The target is an MmcQ/YjbR family DNA-binding protein from Bacteroidota.

Target sequence: MDIEQVRDCALALPGAYECFPFGKFPHAADVWVVKVEGKMFLMCDLADLPLRVDLKAGEQALFRMQQYRAVEKGFVNGWCCVLLEGDVPGQVLRGWLEDSYRRVLRGLPRRLREKYTLEE

Starting minibinder: LFFFFFFDADNEEDVIQFFEQLMQLAIRHGSPRAFEFLKKQFKAFRRQRRRQQQHHPHHDDDDDALYFDDDLDPAAIAYYLQHTFLRLIRQQ

Here is the predicted structure of the unmutated complex.
């Protein structure tokens, strides 16, 4: 999948919106983020080629790194970083994007979580 | 060498530990620019948390301090700190 396909999949998720939350800073001004209820579930530094996306993976982060060469450790525990146009099939990456979204929703306060349907 | 994989970013306590560990790394690498950056961001983080608890309107008085549109997102703070920290370390 390319970054435009990733964007389309992410923005199709209920309540998802995109932003550049670090736009004041020249070195982070091109960090593109998709959020739900104010929490990031997808990030990409558009100035850092080749393009990578960061996704919340929880305990699956290590398994994904073992299965695919395109997957590296993310910026903290429970996140992974995926090189776009690497060895991760598009359908797998779409599933991981949706999983990141669900993991972020599960961490929301109950009053916010209740706006959404969570699948297990 | 890379201690970042031991940190979570799920709550405020994780963010505080993340600040402390990055400051220790700045000291060990001998990077005063990275240390001062982290110190400034930590002060701004604590002020923003205090204002949200008091529901006090923010007035912009720090040009390079991180501000969020929503409630404090620990992952966004950690991402920005690591992203900037790595660049400052490489300059020193």
């Amino acid at each position: 999948m390319d970054i435009e396909q990733v964007r389309d999949c992410a923005l199709a998720l209920p309540g998802a919106y995109e932003c550049f939350p670090f736009g004041k800073f020249p070195h982070a001004a091109d960090v593109w983020v998709v959020k739900v209820e104010g929490k990031m579930f997808l990030m990409c530094d558009l100035a850092d080629l080749p393009l990578r996306v960061d996704l919340k993976a929880g305990e699956q982060a290590l398994f994904r790194m073992q299965q695919y060469r395109a997957v590296e450790k993310g910026f903290v525990n429970g996140w992974c970083c995926v090189l776009l146009e690497g060895d991760v099939p598009g359908q797998v990456l779409r599933g991981w994007l949706e999983d990141s979204y669900r993991r972020v929703l599960r961490g929301l306060p109950r009053r916010l979580r209740e706006k959404y349907t969570l699948e297990e | 060498l890379f201690f970042f994989f031991f940190f979570d970013a799920d709550n405020e306590e994780d963010v505080i530990q993340f600040f402390e560990q990055l400051m220790q790394l700045a000291i060990r690498h001998g990077s005063p620019r990275a240390f001062e950056f982290l110190k400034k961001q930590f002060k701004a983080f604590r002020r923003q948390r205090r204002r949200q608890q008091q529901h006090h309107p923010h007035h912009d008085d720090d040009d390079d301090a991180l501000y969020f549109d929503d409630d404090l997102d620990p992952a966004a703070i950690a991402y920005y700190l690591q992203h900037t920290f790595l660049r400052l370390i490489r300059q020193q």

Every structure and outcome here is a model's prediction, untested by experiment.

## Trial 1: Positions 75 and 79

Problem: What happens when the binder's helix 3 takes Ala75 to Glu and Tyr79 to Ala?

Solution: A large predicted loss, with no reliable complex. Tyr79 normally nestles against the target's Phe22, Val31, Met43 and Phe75, a hydrophobic patch that alanine is probably too small to fill. Glu75 may also contribute.

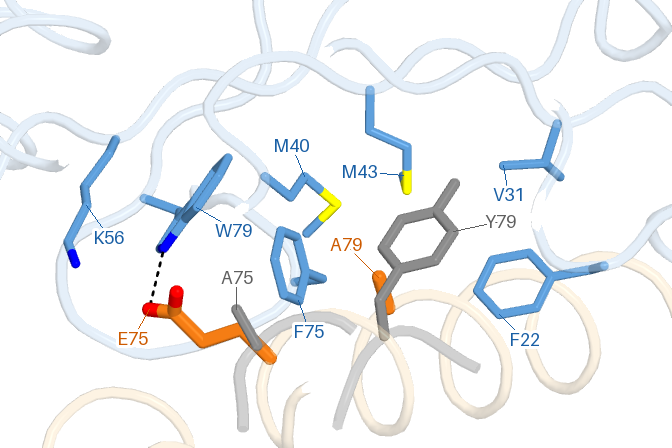
Tyr79 to Ala and Ala75 to Glu, with old side chains gray, new ones orange, and target residues including Phe22, Met43 and Phe75 blue. Only one of the repeated predictions is pictured each time, with dashes for its possible hydrogen bonds; the description keeps to bonds found in a majority of the models.

## Trial 2: Positions 6 and 70

Problem: What do the loop substitutions Phe6 to Tyr and Asp70 to Leu do?

Solution: Predicted binding is essentially unchanged. Tyr6 settles against the target's Asn77 and Gly78, and Leu70 reaches its Phe22, but the extra packing earns nothing evident. The parent sequence stays.

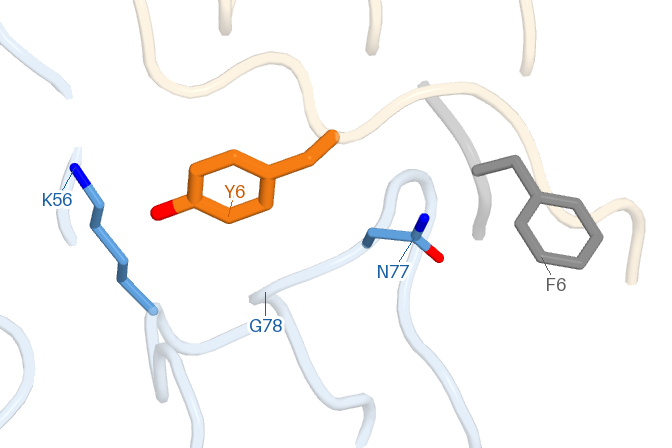
Phe6 to Tyr near target Asn77 and Gly78, with the old binder overlaid on the new pose.

## Trial 3: Positions 7, 40, 60 and 87

Problem: How does the binder fare with Phe7 to Arg, Lys40 to Arg, Asp60 to Glu and Arg87 to Glu?

Solution: It outperforms in silico and becomes the parent sequence. Arg7 forms a backbone-to-backbone hydrogen bond with the target's Asn77, which Phe7 only grazed. The binder's Asp69 gains a salt bridge to target Lys35, and Asp71 a hydrogen bond to target Tyr17.

These gains may outweigh losing Arg87's contacts with target His27 and Asp45, plus some helix 3 packing. Arg40 and Glu60 make little or no contact, and no substitution can be credited alone.

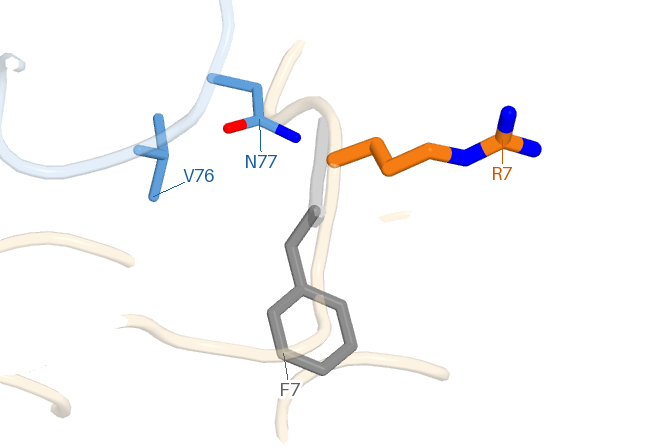
Phe7 to Arg beside target Val76 and Asn77.

## Trial 4: Positions 75 and 79 in the new parent

Problem: What do Ala75 to Glu and Tyr79 to Ala do in this background?

Solution: They are again predicted to weaken binding sharply, leaving no credible pose. Ala75 now rests on the target's Met40, so the pair alters that contact while removing the tyrosine ring.

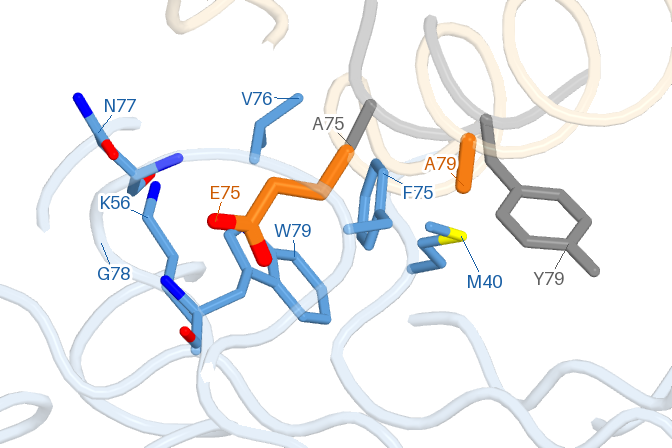
Tyr79 to Ala and Ala75 to Glu overlaid on the earlier pose, near target Met40, Phe75 and Trp79.

## Trial 5: Positions 76 and 79

Problem: How do Ala76 to Asn and Tyr79 to Phe affect helix 3?

Solution: The variant badly underperforms in silico and cannot be placed confidently. Phenylalanine keeps the ring, so the missing hydroxyl may matter. Alternatively, polar Asn76 may sit poorly by the target's Phe22 and Met40, which alanine only brushes.

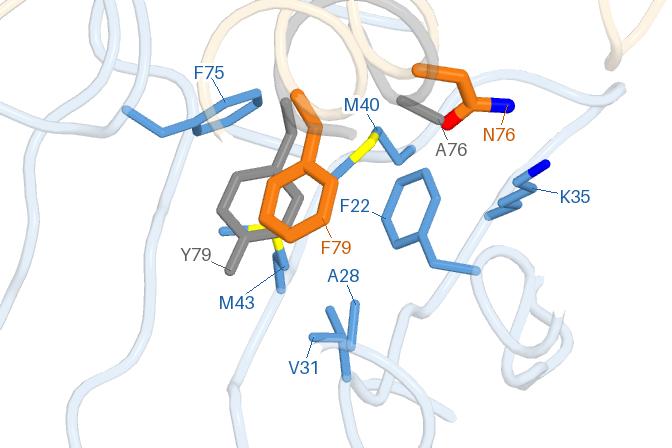
Tyr79 to Phe and Ala76 to Asn near target Phe22, Met40 and Phe75.

## Trial 6: Positions 52 and 79

Problem: What follows from Gln52 to Arg in helix 2, paired with Tyr79 to Ala?

Solution: Another large predicted loss, without a dependable pose. Gln52 has no lasting contact with the target, which makes the missing tyrosine the likelier cause.

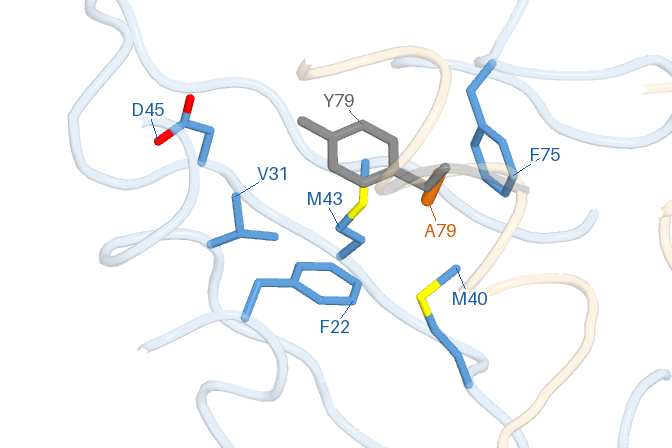
Tyr79 to Ala facing target Phe22, Val31, Met43 and Phe75.

## Trial 7: Positions 60 and 74

Problem: What is the effect of Glu60 to Met in a loop and Pro74 to Gln in helix 3?

Solution: The pair is expected to hurt greatly, and the pose becomes uncertain. Glu60 merely skims the target's Lys24, whereas Pro74 leans on its Lys39. Proline's rigidity may also help set up the start of the helix.

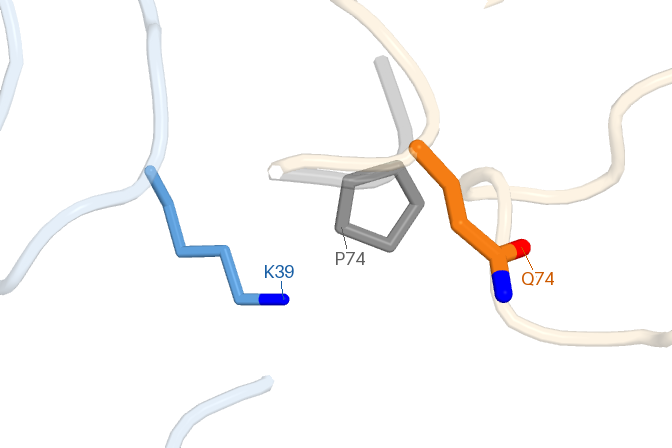
Pro74 to Gln beside target Lys39.

## Trial 8: Positions 69 and 82

Problem: Where do Asp69 to Thr in a loop and Gln82 to Glu in helix 3 lead?

Solution: The variant is predicted to bind much more weakly. Neutral threonine gives up the salt bridge to target Lys35. Glutamate lacks the amide donor that probably lets Gln82 hydrogen-bond to the backbone of target Phe75. The binder's Asp71 also releases target Tyr17, and new packing elsewhere apparently cannot compensate.

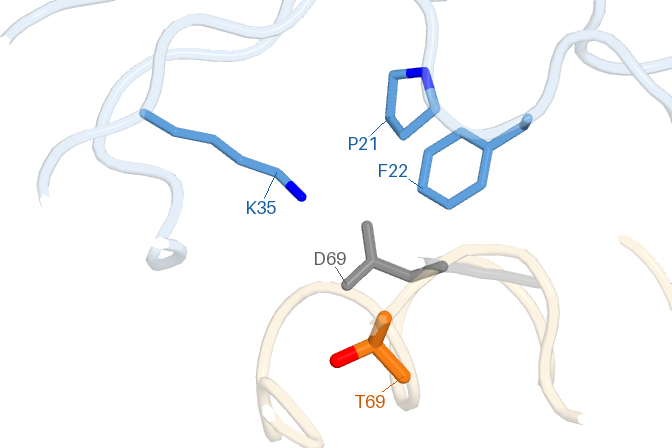
Asp69 to Thr near target Pro21, Phe22 and Lys35.

## Trial 9: Branched side chains at 75 and 79

Problem: How does helix 3 respond to Ala75 to Val and Tyr79 to Ile?

Solution: With a large predicted loss and no trustworthy complex. Hydrophobicity alone seems insufficient: isoleucine cannot copy the flat ring lying against the target's Phe22 and Phe75. Both new residues also branch close to the backbone, which helices tend to disfavor.

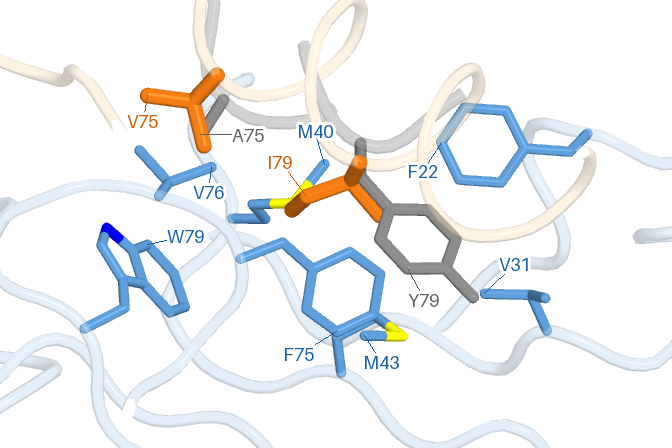
Tyr79 to Ile and Ala75 to Val near target Phe22, Met40 and Phe75.

## Trial 10: Positions 6, 18, 78 and 82

Problem: What comes of Phe6 to Tyr, Phe18 to Val, Ala78 to Trp and Gln82 to Met?

Solution: This set falls far short of the parent in silico, with no convincing pose. Tyr6 was tolerated earlier, and Phe18 in helix 1 only brushes target Val76. Trp78 may crowd the target's Phe75, while Met82 cannot replace glutamine's hydrogen bond to that residue's backbone.

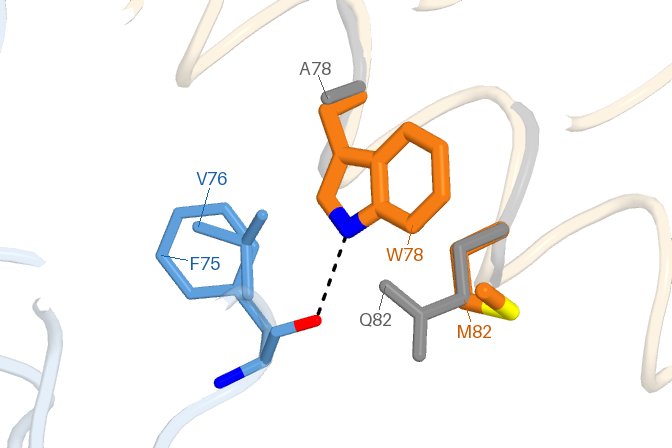
Ala78 to Trp and Gln82 to Met beside target Phe75 and Val76.

## Trial 11: Positions 7 and 9

Problem: What do Arg7 to Asn and Ala9 to Phe change in the N-terminal loop?

Solution: Predicted binding holds about level, so the parent stays. Position 7 loses its backbone hydrogen bond to target Asn77, while the larger Phe9 packs against target Val76. The effects may cancel.

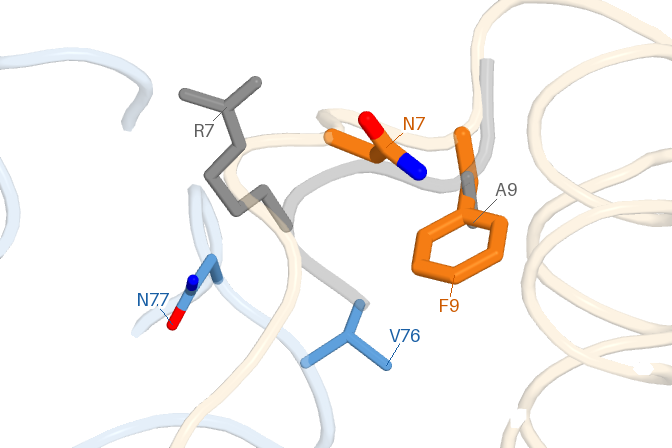
Arg7 to Asn and Ala9 to Phe beside target Val76 and Asn77.

## Trial 12: Positions 69 and 76

Problem: How do Asp69 to His and Ala76 to Trp play out?

Solution: They are expected to hurt severely, and no reliable pose emerges. Histidine removes the negative charge paired with target Lys35, and tryptophan may not fit beside target Phe22 and Met40. Either could be responsible.

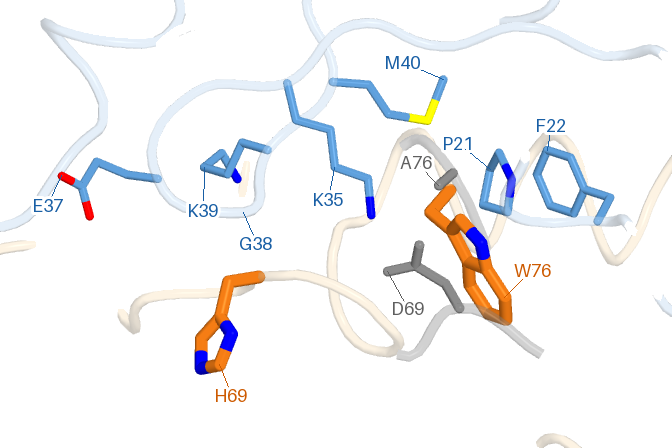
Ala76 to Trp and Asp69 to His near target Phe22, Lys35 and Met40.

## Trial 13: Positions 4 and 83

Problem: What results from Phe4 to Thr near the N-terminus and His83 to Arg in helix 3?

Solution: A predicted gain, and both substitutions carry forward. Arg83 keeps histidine's hydrogen bond to the backbone of target His27 and also packs against that residue. Long and positively charged, it reaches target Asp45, restoring the salt bridge once supplied by Arg87. Position 4 makes no steady contact either way, so Arg83 is the likelier source.

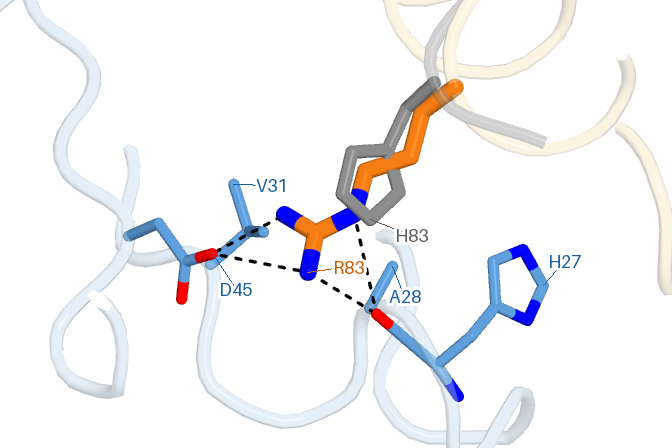
His83 to Arg beside target His27, Ala28 and Asp45.

## Trial 14: Positions 71 and 78

Problem: What happens with Asp71 to His in a loop and Ala78 to Gly in helix 3?

Solution: The variant underperforms in silico. Asp71 hydrogen-bonds to the target's Tyr17, pairs with its Lys35 and rests on its Gly38; histidine keeps none of this. The binder's Asp73 picks up Lys35, apparently without making up the difference. Gly78 still grazes target Phe75 but may loosen the helix.

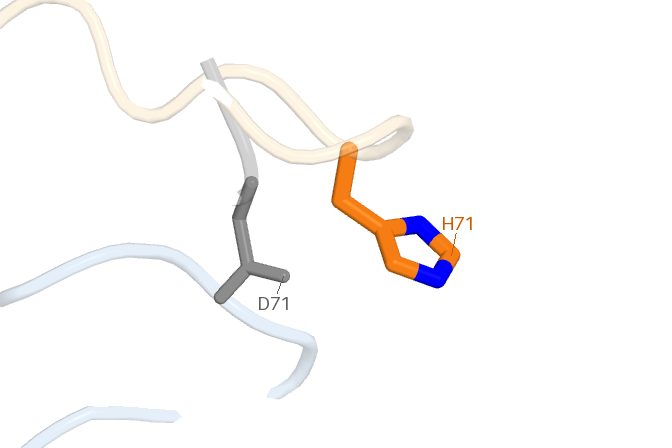
Asp71 to His, with the old binder overlaid on the new pose and no target residue close enough to draw.

## Trial 15: Positions 69 and 75

Problem: How does the binder take Asp69 to Glu and Ala75 to Asp?

Solution: It is predicted to bind more weakly. Asp75 keeps its packing on the target's Met40 and Trp79, adding a hydrogen bond to that tryptophan and a salt bridge to target Lys56. However, both Glu69 and the binder's Asp71 disengage from target Lys35. That may be the greater cost, and suggests that length matters alongside charge at position 69.

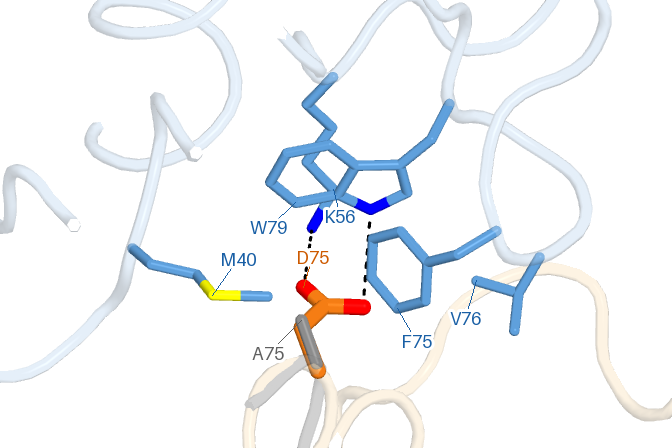
Ala75 to Asp near target Met40, Lys56 and Trp79.

## Trial 16: Positions 5 and 6

Problem: What do Phe5 to Val and Phe6 to Asp do to the N-terminal loop?

Solution: They are predicted to strengthen binding, giving a new parent sequence. Asp6 hydrogen-bonds to target Asn77, as Phe6 did through its backbone, and Val5 stays in light contact. Shedding the bulky rings may let the loop settle: Arg7 regains its backbone bond to target Asn77, and Ala9 packs on target Val76. In helix 3, Gln82 also packs on target Phe75.

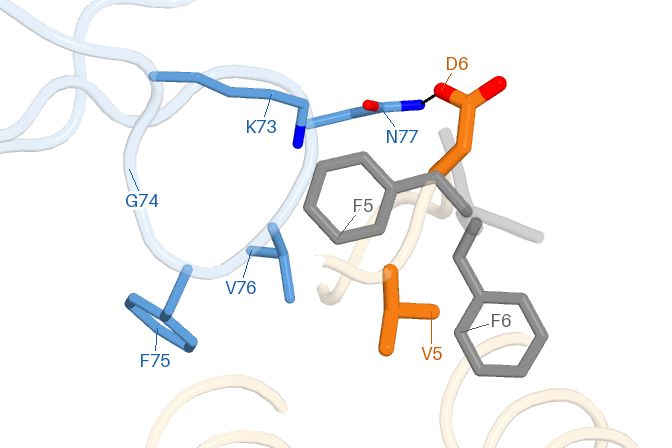
Phe5 to Val and Phe6 to Asp along target Lys73 through Asn77.

## Trial 17: Positions 5, 10, 64 and 66

Problem: What follows from the loop substitutions Val5 to Asn, Asp10 to Trp, Asp64 to Leu and Leu66 to Ile?

Solution: A large predicted loss. Trp10 trades a salt bridge with target Lys56 for packing on target Val76, and Ile66 packs on target Phe22 and Phe25. Meanwhile, Asn5 and Leu64 lose touch with the target, and the binder's Asp6, Arg7 and Ala9 lose their hold on target Asn77 and Val76. The added packing seems a poor exchange.

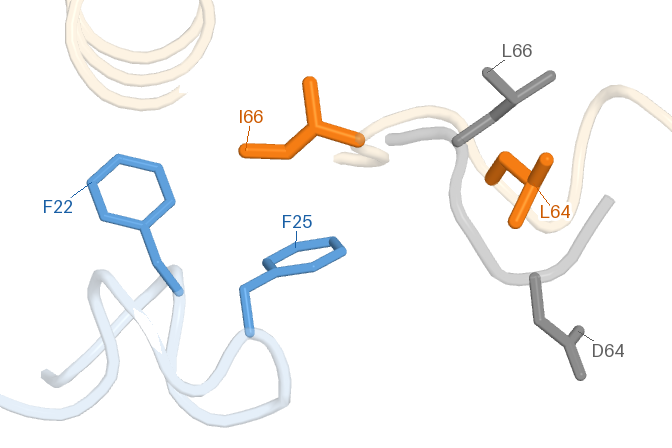
Leu66 to Ile and Asp64 to Leu near target Phe22 and Phe25, with the old binder overlaid on the new pose.

## What this target wants

The best design comes from trial 16 and includes the substitutions from trials 3 and 13. It far outperforms the start in silico, with a confidently modelled interface.

Final sequence: LFFTVDRDADNEEDVIQFFEQLMQLAIRHGSPRAFEFLKRQFKAFRRQRRRQQQHHPHHEDDDDALYFDDDLDPAAIAYYLQRTFLELIRQQ

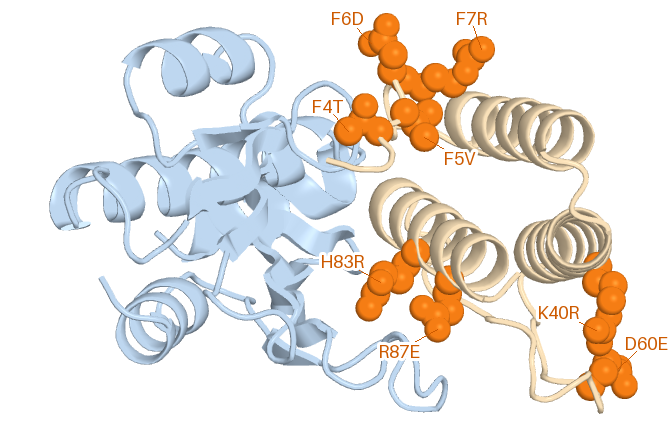
The final complex, with the target pale blue, the binder pale orange and side chains that differ from the start as orange spheres.

The predictions favor an aromatic core on helix 3: Tyr79 against the target's Phe22, Val31, Met43 and Phe75, with Tyr80 and the loop's Tyr67 covering target Phe22 and Phe25. Around it, they favor keeping Pro74 and the small alanines at 75, 76 and 78, with Gln82 bonding to the backbone of target Phe75 and Arg83 reaching target His27 and Asp45.

In the loops, they favor aspartates at 69 and 71 near target Lys35, though only Asp71 holds that salt bridge in the final model. Val5 and Asp6 are preferred together over phenylalanines, in a segment that hydrogen-bonds to target Asn77 and places Asp10 by target Lys56.

The models argue against replacing Tyr79, crowding its neighbors, or trading polar anchors for hydrophobic bulk. Because every trial combines substitutions, each single-position preference remains an inference.